We begin with an antibody Fv that has no settled place on its target, a DUF503 domain-containing protein from a Marinimicrobia bacterium. Every structure and binding verdict here comes from prediction, not measurement.

The target: MAVGILHLELRLLSPRSLKEKRSILKPLKNYLQKTHGVSVAEVEHQDSWQLTGLEIALVSNDRSFLQTALSQLSRSLENKFPVMLSREQVELR

The starting design: VH: EVQLQQSGAEVVRSGASVKLSCTASGFGNFFTAYHWVKQRPEKGLEWIGWITQRGSKHYVPKFQGKATMTADTSSNTAYLQLSSLTSEDTAVYYCNAYFFDDDSLDEYWGQGTLVTVSA VL: DIVMTQSQKFMSTSVGDRVSITCKASQNVYVLLAWYQQKPGQSPKLMIYSLDIRHTGVPDRFTGSGSGTDFTLTISNMQSEDLADYFCQQYFMLPQTFGAGTKLELK

Modelled complex:
Amino acid sequence: MAVGILHLELRLLSPRSLKEKRSILKPLKNYLQKTHGVSVAEVEHQDSWQLTGLEIALVSNDRSFLQTALSQLSRSLENKFPVMLSREQVELR
Amino acid sequence: EVQLQQSGAEVVRSGASVKLSCTASGFGNFFTAYHWVKQRPEKGLEWIGWITQRGSKHYVPKFQGKATMTADTSSNTAYLQLSSLTSEDTAVYYCNAYFFDDDSLDEYWGQGTLVTVSA
Amino acid sequence: DIVMTQSQKFMSTSVGDRVSITCKASQNVYVLLAWYQQKPGQSPKLMIYSLDIRHTGVPDRFTGSGSGTDFTLTISNMQSEDLADYFCQQYFMLPQTFGAGTKLELK
């Protein structure tokens, strides 16, 4: 049994205020939870409308699955939301 | 002063390809992505996709295979190549981008490039 | 894709009138809704963003309003220079999408 943690920093391409950021982030987090079965929280850049730092967690007994599933999330987000990957790191525990 | 300068108008044969350019100048150290937009009078504005300076890109499915976006970081130029041209490709093509200037994000549009596809 | 519908393709108006242009989104786009003005031979000009915020230099006779999926651009005291095409745009999800436009014409 392992826990995969994805540390993800995204640049938000469209928001011009914290209000607009929140309007994108809430559906984005729900999308991750509903579509990919992950737990997600914003952990960095809460006061910036230009950036968000997310921590994303998934549990499985298959470490190869965790690596693959988490490594694909940034592209999934870039394909659906107006965001751009700034930094990505996968950690298995 | 931020500017997006696009290449000049093109008249090209049906079946040929064309490569359009959009050069960014006057911006600070921050740059998001180029967006490409097609406009025909009766069809309005259609978003083609976006490309970052690092080469990450997204195409609307309708334009996959038709459009190829590239970017050259050294010249701050984005390119849009349109292949297998037909009369449906006759349009004005715009680039636009959001630029960061210290404390603000603002939107800039290029002047547009008319592509005319002849039989 | 999120479809943006402007049901009126043309609107006849007179100088001094109050004009309302409508736009409907196929799903909630929150406040990530913009309005553009375009005149012949020119690129689009951003008028309103974030639902109701005027872009720099836009006269205060232009107001954006709406909620959920129904949005309105209102021009109070319409001027001759306001005769143009007006497009709504959602920038909430990819692909970003535009309405087909509403052209203001003189009666």

Antibody residues are marked heavy or light and numbered sequentially along each chain; unmarked residues are the target's.

## Design 1

We try heavy D103->N/light F92->L/light L94->Y, with no reliable earlier contacts to compare. Predicted affinity goes up, and this becomes the working design.

In CDR-L3, light Y94 lies against K80, F81 and P82 and hydrogen-bonds to K80, backbone to backbone. Light L92 meets I24 and P27, while heavy N103 grazes W49. Covering nonpolar surface plausibly helps, though the mutations share the credit.

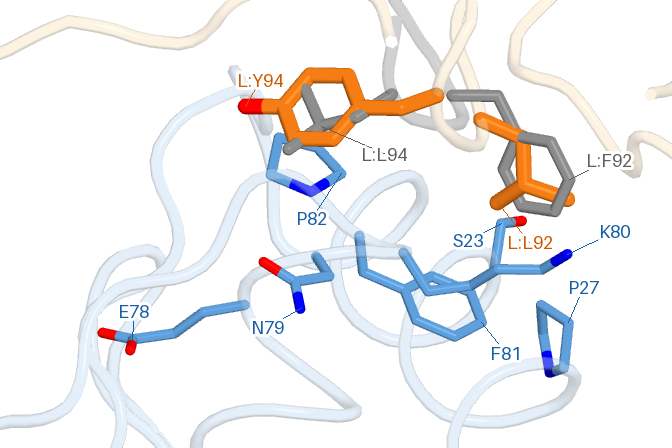
Light L94->Y and light F92->L near P27, K80, F81 and P82, with old side chains gray, new ones orange and the target blue. Only one of the repeated predictions is pictured each time, with dashes for its possible hydrogen bonds; the text goes by what most predictions agree on, which may be fewer bonds.

## Design 2

Light Q96->Y replaces a glutamine with no lasting contact. The computed verdict is an improved binder, so we keep it. The ring rests on P82, and aromatics generally pair well with proline.

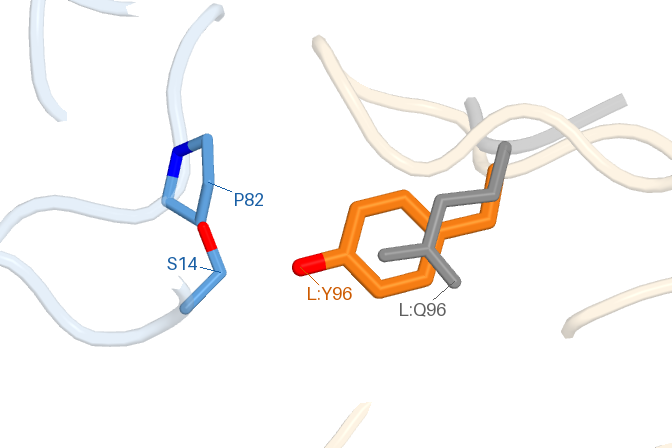
Light Q96->Y beside S14 and P82.

## Design 3

Light Y30->T removes a CDR-L1 ring lying across S23, K26 and P27. This is a predicted setback, and we drop it. Threonine only brushes S23 and P27, so lost packing is the likely cost.

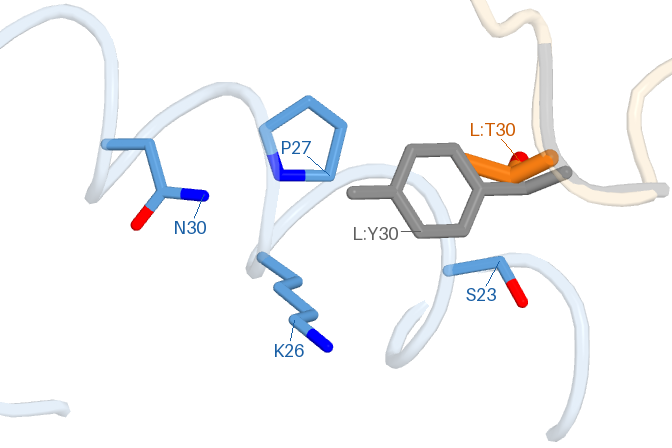
Light Y30->T beside S23, K26 and P27.

## Design 4

Next is heavy Y98->H/heavy F100->Y/heavy L105->F/light L92->Q. The three heavy residues touch R16, the first only faintly, and light L92 covers I24 and P27. The modelled binder is far less potent than the working design, which stays.

No dependable pose remains. Putting polar glutamine on a nonpolar patch may hurt, but so may reshaping CDR-H3.

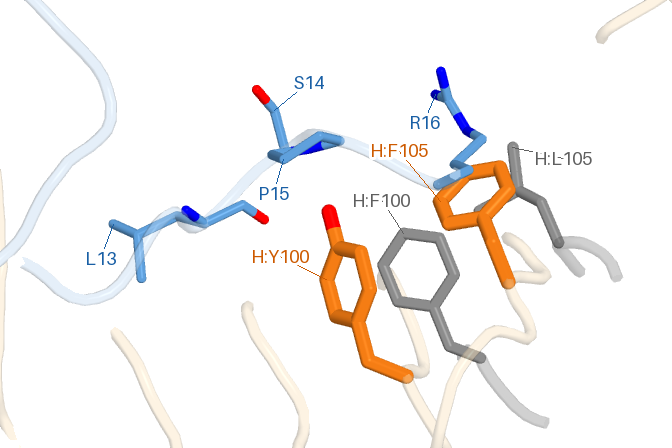
Heavy F100->Y and heavy L105->F near S14, P15 and R16, overlaid on the earlier pose.

## Design 5

Light Y94->P alters the residue holding K80, F81 and P82. It sharply reduces predicted binding and is discarded. The pose becomes uncertain, perhaps because proline both removes the aromatic ring and constrains the backbone that bonded to K80.

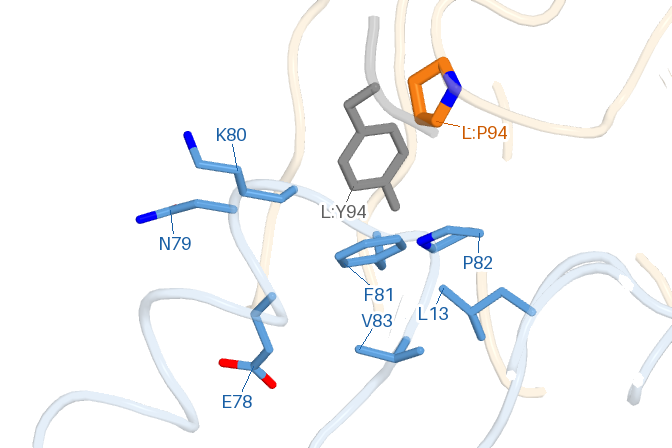
Light Y94->P near K80, F81 and P82.

## Design 6

Consider heavy Y98->V/heavy L105->F/light Y30->F/light Y96->R. Both heavy residues reach R16, light Y30 spans S23, K26 and P27, and light Y96 covers P82. The predicted hold is looser, so we keep the working design.

The pose shifts. Both phenylalanines preserve their contacts, but heavy V98 loses touch and light R96 merely skims S14. Uncovering P82 is a reasonable suspect.

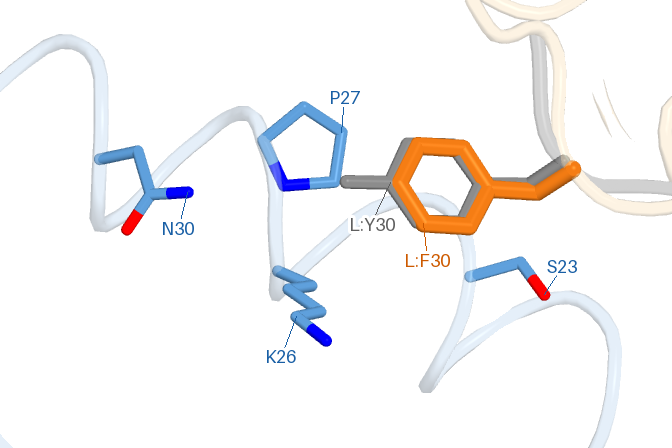
Light Y30->F beside S23, K26 and P27.

## Design 7

In heavy F100->L/heavy L105->K/light Y49->M/light Y96->G, the first three original residues press against R16, and the last against P82. Computed affinity goes down, and we pass.

Heavy K105 and light M49 stay on R16, heavy L100 meets Q50, and CDR-H2 gains contacts with E78, N79 and M84. However, light positions 94 and 96 both release P82, which may outweigh those gains.

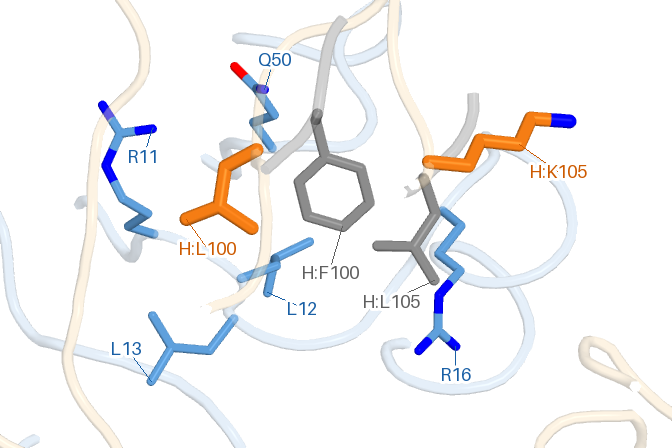
Heavy F100->L and heavy L105->K near R16 and Q50, with the old binder overlaid on the new pose.

## Design 8

Heavy L105->F/light L92->Y/light Y94->R changes residues on R16, on I24 and P27, and on K80 through P82, respectively. The prediction is a badly impaired binder, which we set aside. No clear pose emerges. Losing the light Y94 ring is a likely contributor, though it is not isolated here.

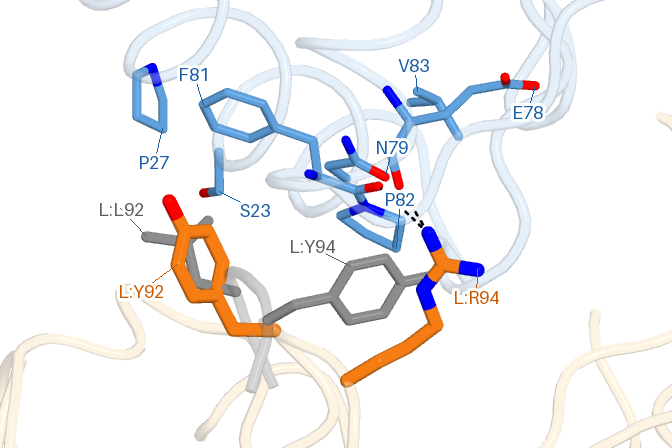
Light Y94->R and light L92->Y near P27, F81 and P82.

## Design 9

Light L92->M swaps the leucine on I24 and P27. It is likely a wash for binding, so leucine stays. Methionine holds only P27, suggesting some latitude among nonpolar side chains.

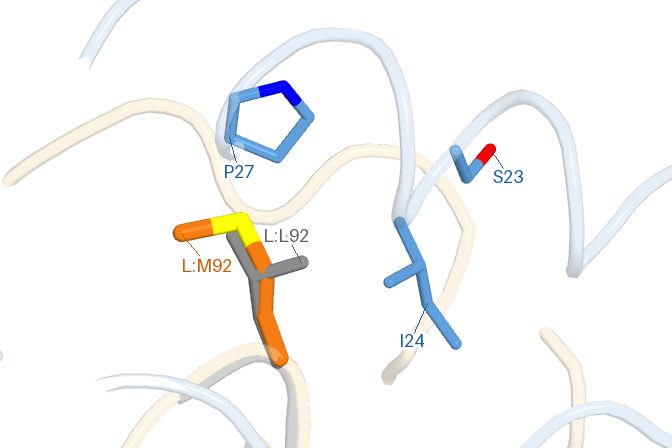
Light L92->M beside I24 and P27.

## Design 10

Now take heavy F100->V/light S50->L/light Y91->E/light L92->Y. Heavy F100 lies on R16, light S50 and Y91 hydrogen-bond to E20, the latter also to R16, and light L92 covers I24 and P27. Predicted potency is about equal, and the working design stands.

Yet the pose is different. Heavy V100 meets F81, light L50 meets Y31 and K34, light Y92 meets T68, and light E91 forms a salt bridge with K80. The tie therefore says little about the original contacts.

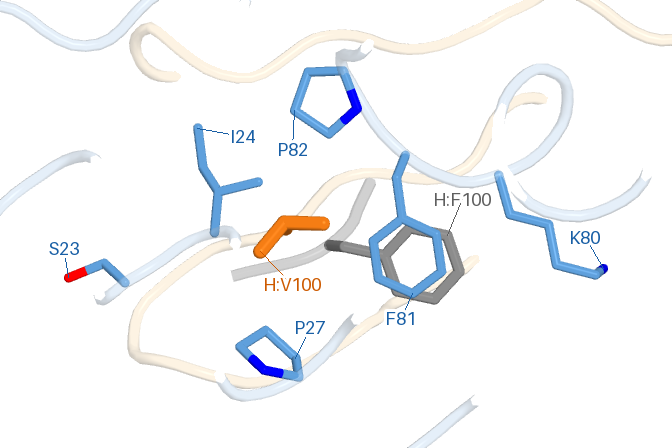
Heavy F100->V near K80, F81 and P82, with the old binder overlaid on the new pose.

## Design 11

Light Y96->F strips the hydroxyl from the ring on P82. Predicted binding scarcely changes, and tyrosine stays. Phenylalanine still covers P82, so the ring appears to be what matters.

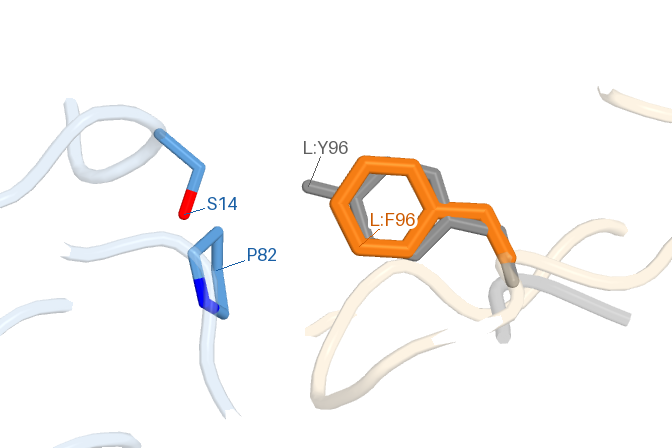
Light Y96->F beside S14 and P82.

## Design 12

We try heavy F31->R/heavy S56->K/heavy D102->E/light M93->Y. Heavy F31 and D102 have no stable partners, heavy S56 grazes M84, and light M93 sits on K80 and F81. The modelled hold is tighter, giving us a new working design.

Heavy K56 forms a salt bridge with E78 and leans on M84, a plausible source of the gain. Light Y93 keeps methionine's partners, and the other two remain unengaged. Elsewhere, the light chain picks up S17, K19 and another contact with F81.

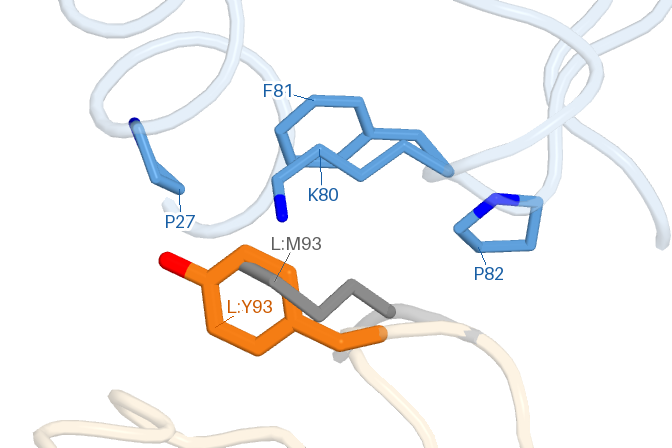
Light M93->Y beside K80 and F81.

## Design 13

Light Y94->E puts an acid in place of the ring on K80, F81 and P82. Predicted affinity falls steeply, and we reject it. No convincing pose is found. Despite the neighboring lysine, this spot seems to need aromatic packing more than an opposite charge.

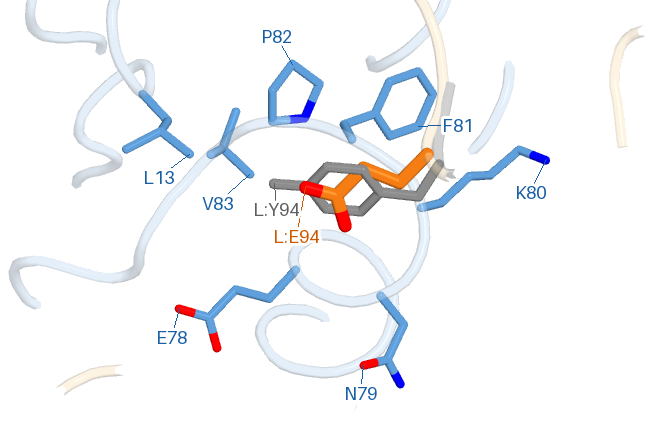
Light Y94->E near K80, F81 and P82, overlaid on the earlier pose.

## Design 14

Here is heavy T32->V/heavy F100->Y/light I53->T/light Y96->F. Heavy T32 hydrogen-bonds to S14, heavy F100 touches P15, R16 and W49, light I53 touches K19, and light Y96 covers P82. The computed verdict is an equivalent binder, so nothing carries forward.

Heavy V32 and light T53 disengage, heavy Y100 just reaches Q50, and light F96 keeps P82. A new salt bridge from heavy E107 to R16 may offset the losses.

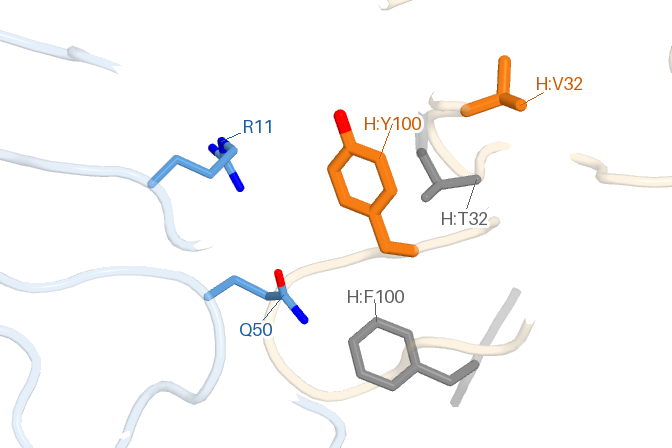
Heavy F100->Y and heavy T32->V near R11 and Q50, with the old binder overlaid on the new pose.

## Design 15

Next comes heavy T32->I/heavy H58->F/light Y30->A/light V31->I. Heavy T32 bonds to S14, and heavy H58 brushes E78 and N79. Light Y30 covers S23, K26 and P27, and light V31 meets K19 and E20. This is a predicted improvement, and we adopt it.

Heavy I32 loses its bond, while heavy F58 and light A30 make only glancing contact. But light I31 extends to S23, heavy L105 reaches S14, and heavy D101 gains a backbone hydrogen bond to Q50. These may compensate for the light Y30 ring, whose removal was costly on its own.

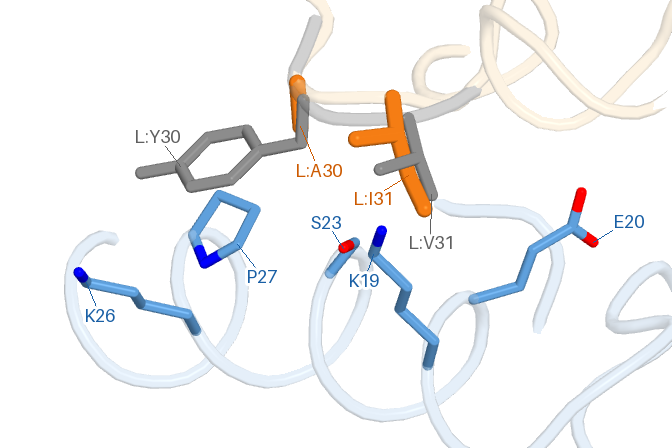
Light V31->I and light Y30->A beside K19, E20, S23 and P27.

## Design 16

Heavy R31->F/heavy E102->D/heavy N103->D/light I31->V restores four starting residues. Heavy R31 hydrogen-bonds to Q50 while sitting near the like-charged R11. Heavy E102 and N103 graze Q50 and W49, respectively, and light I31 spans K19, E20 and S23. The modelled binder is much less potent, so the working design stays.

Heavy F31 disengages, light V31 keeps only K19, and both aspartates retain faint contacts. These losses may contribute, but hardly explain so large a drop.

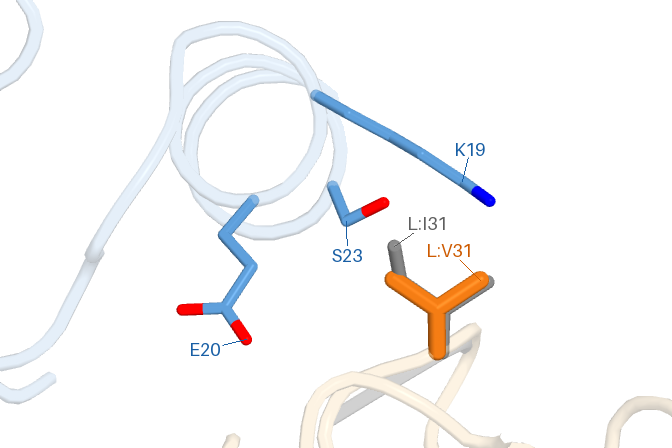
Light I31->V beside K19, E20 and S23.

## Design 17

Light Y96->W enlarges the ring on P82. It boosts predicted binding, and we keep it. Tryptophan touches both S14 and P82, probably because its broader face can bridge the two loops. Heavy F100 also gains L13, and light Y94 gains N79.

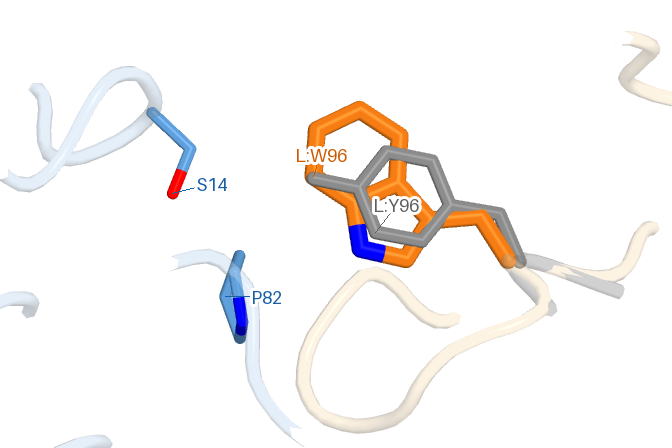
Light Y96->W beside S14 and P82.

## What the target wants

Design 17 is the best overall, carrying the mutations from designs 1, 2, 12 and 15 along with its own. It has a confident interface and is predicted to bind far better than the start.

Its sequence: VH: EVQLQQSGAEVVRSGASVKLSCTASGFGNFRIAYHWVKQRPEKGLEWIGWITQRGKKFYVPKFQGKATMTADTSSNTAYLQLSSLTSEDTAVYYCNAYFFDENSLDEYWGQGTLVTVSA VL: DIVMTQSQKFMSTSVGDRVSITCKASQNVAILLAWYQQKPGQSPKLMIYSLDIRHTGVPDRFTGSGSGTDFTLTISNMQSEDLADYFCQQYLYYPWTFGAGTKLELK

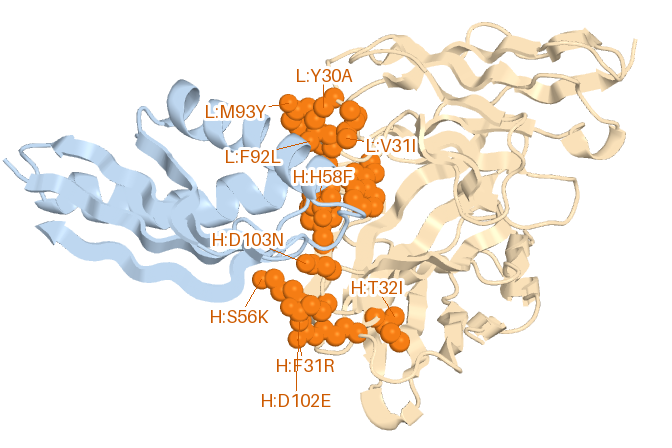
The whole final complex, with the target pale blue, the binder pale orange and side chains changed from the start as orange spheres.

Above all, the predictions favor aromatic CDR-L3 side chains around K80, F81 and P82. The clearest evidence is for tyrosine at light 94, with its backbone bond to K80, and tryptophan at light 96; light Y93 packs alongside. Along the helical stretch from K19 to P27, they favor nonpolar residues at light 31, 32 and 92, with the hydroxyls of light S50 and Y91 available to E20.

The remaining support is less directly tested. Heavy W50, F100 and L105 and light Y49 cover L13, S14, R16 and M84, while CDR-H3 hydrogen-bonds to W49 and Q50. Opposite charges pair heavy K56 with E78 and heavy E107 with R16.

The predictions argue against proline or charge at light 94, losing the ring at light 96, and trimming side chains along the helix without gaining contacts elsewhere.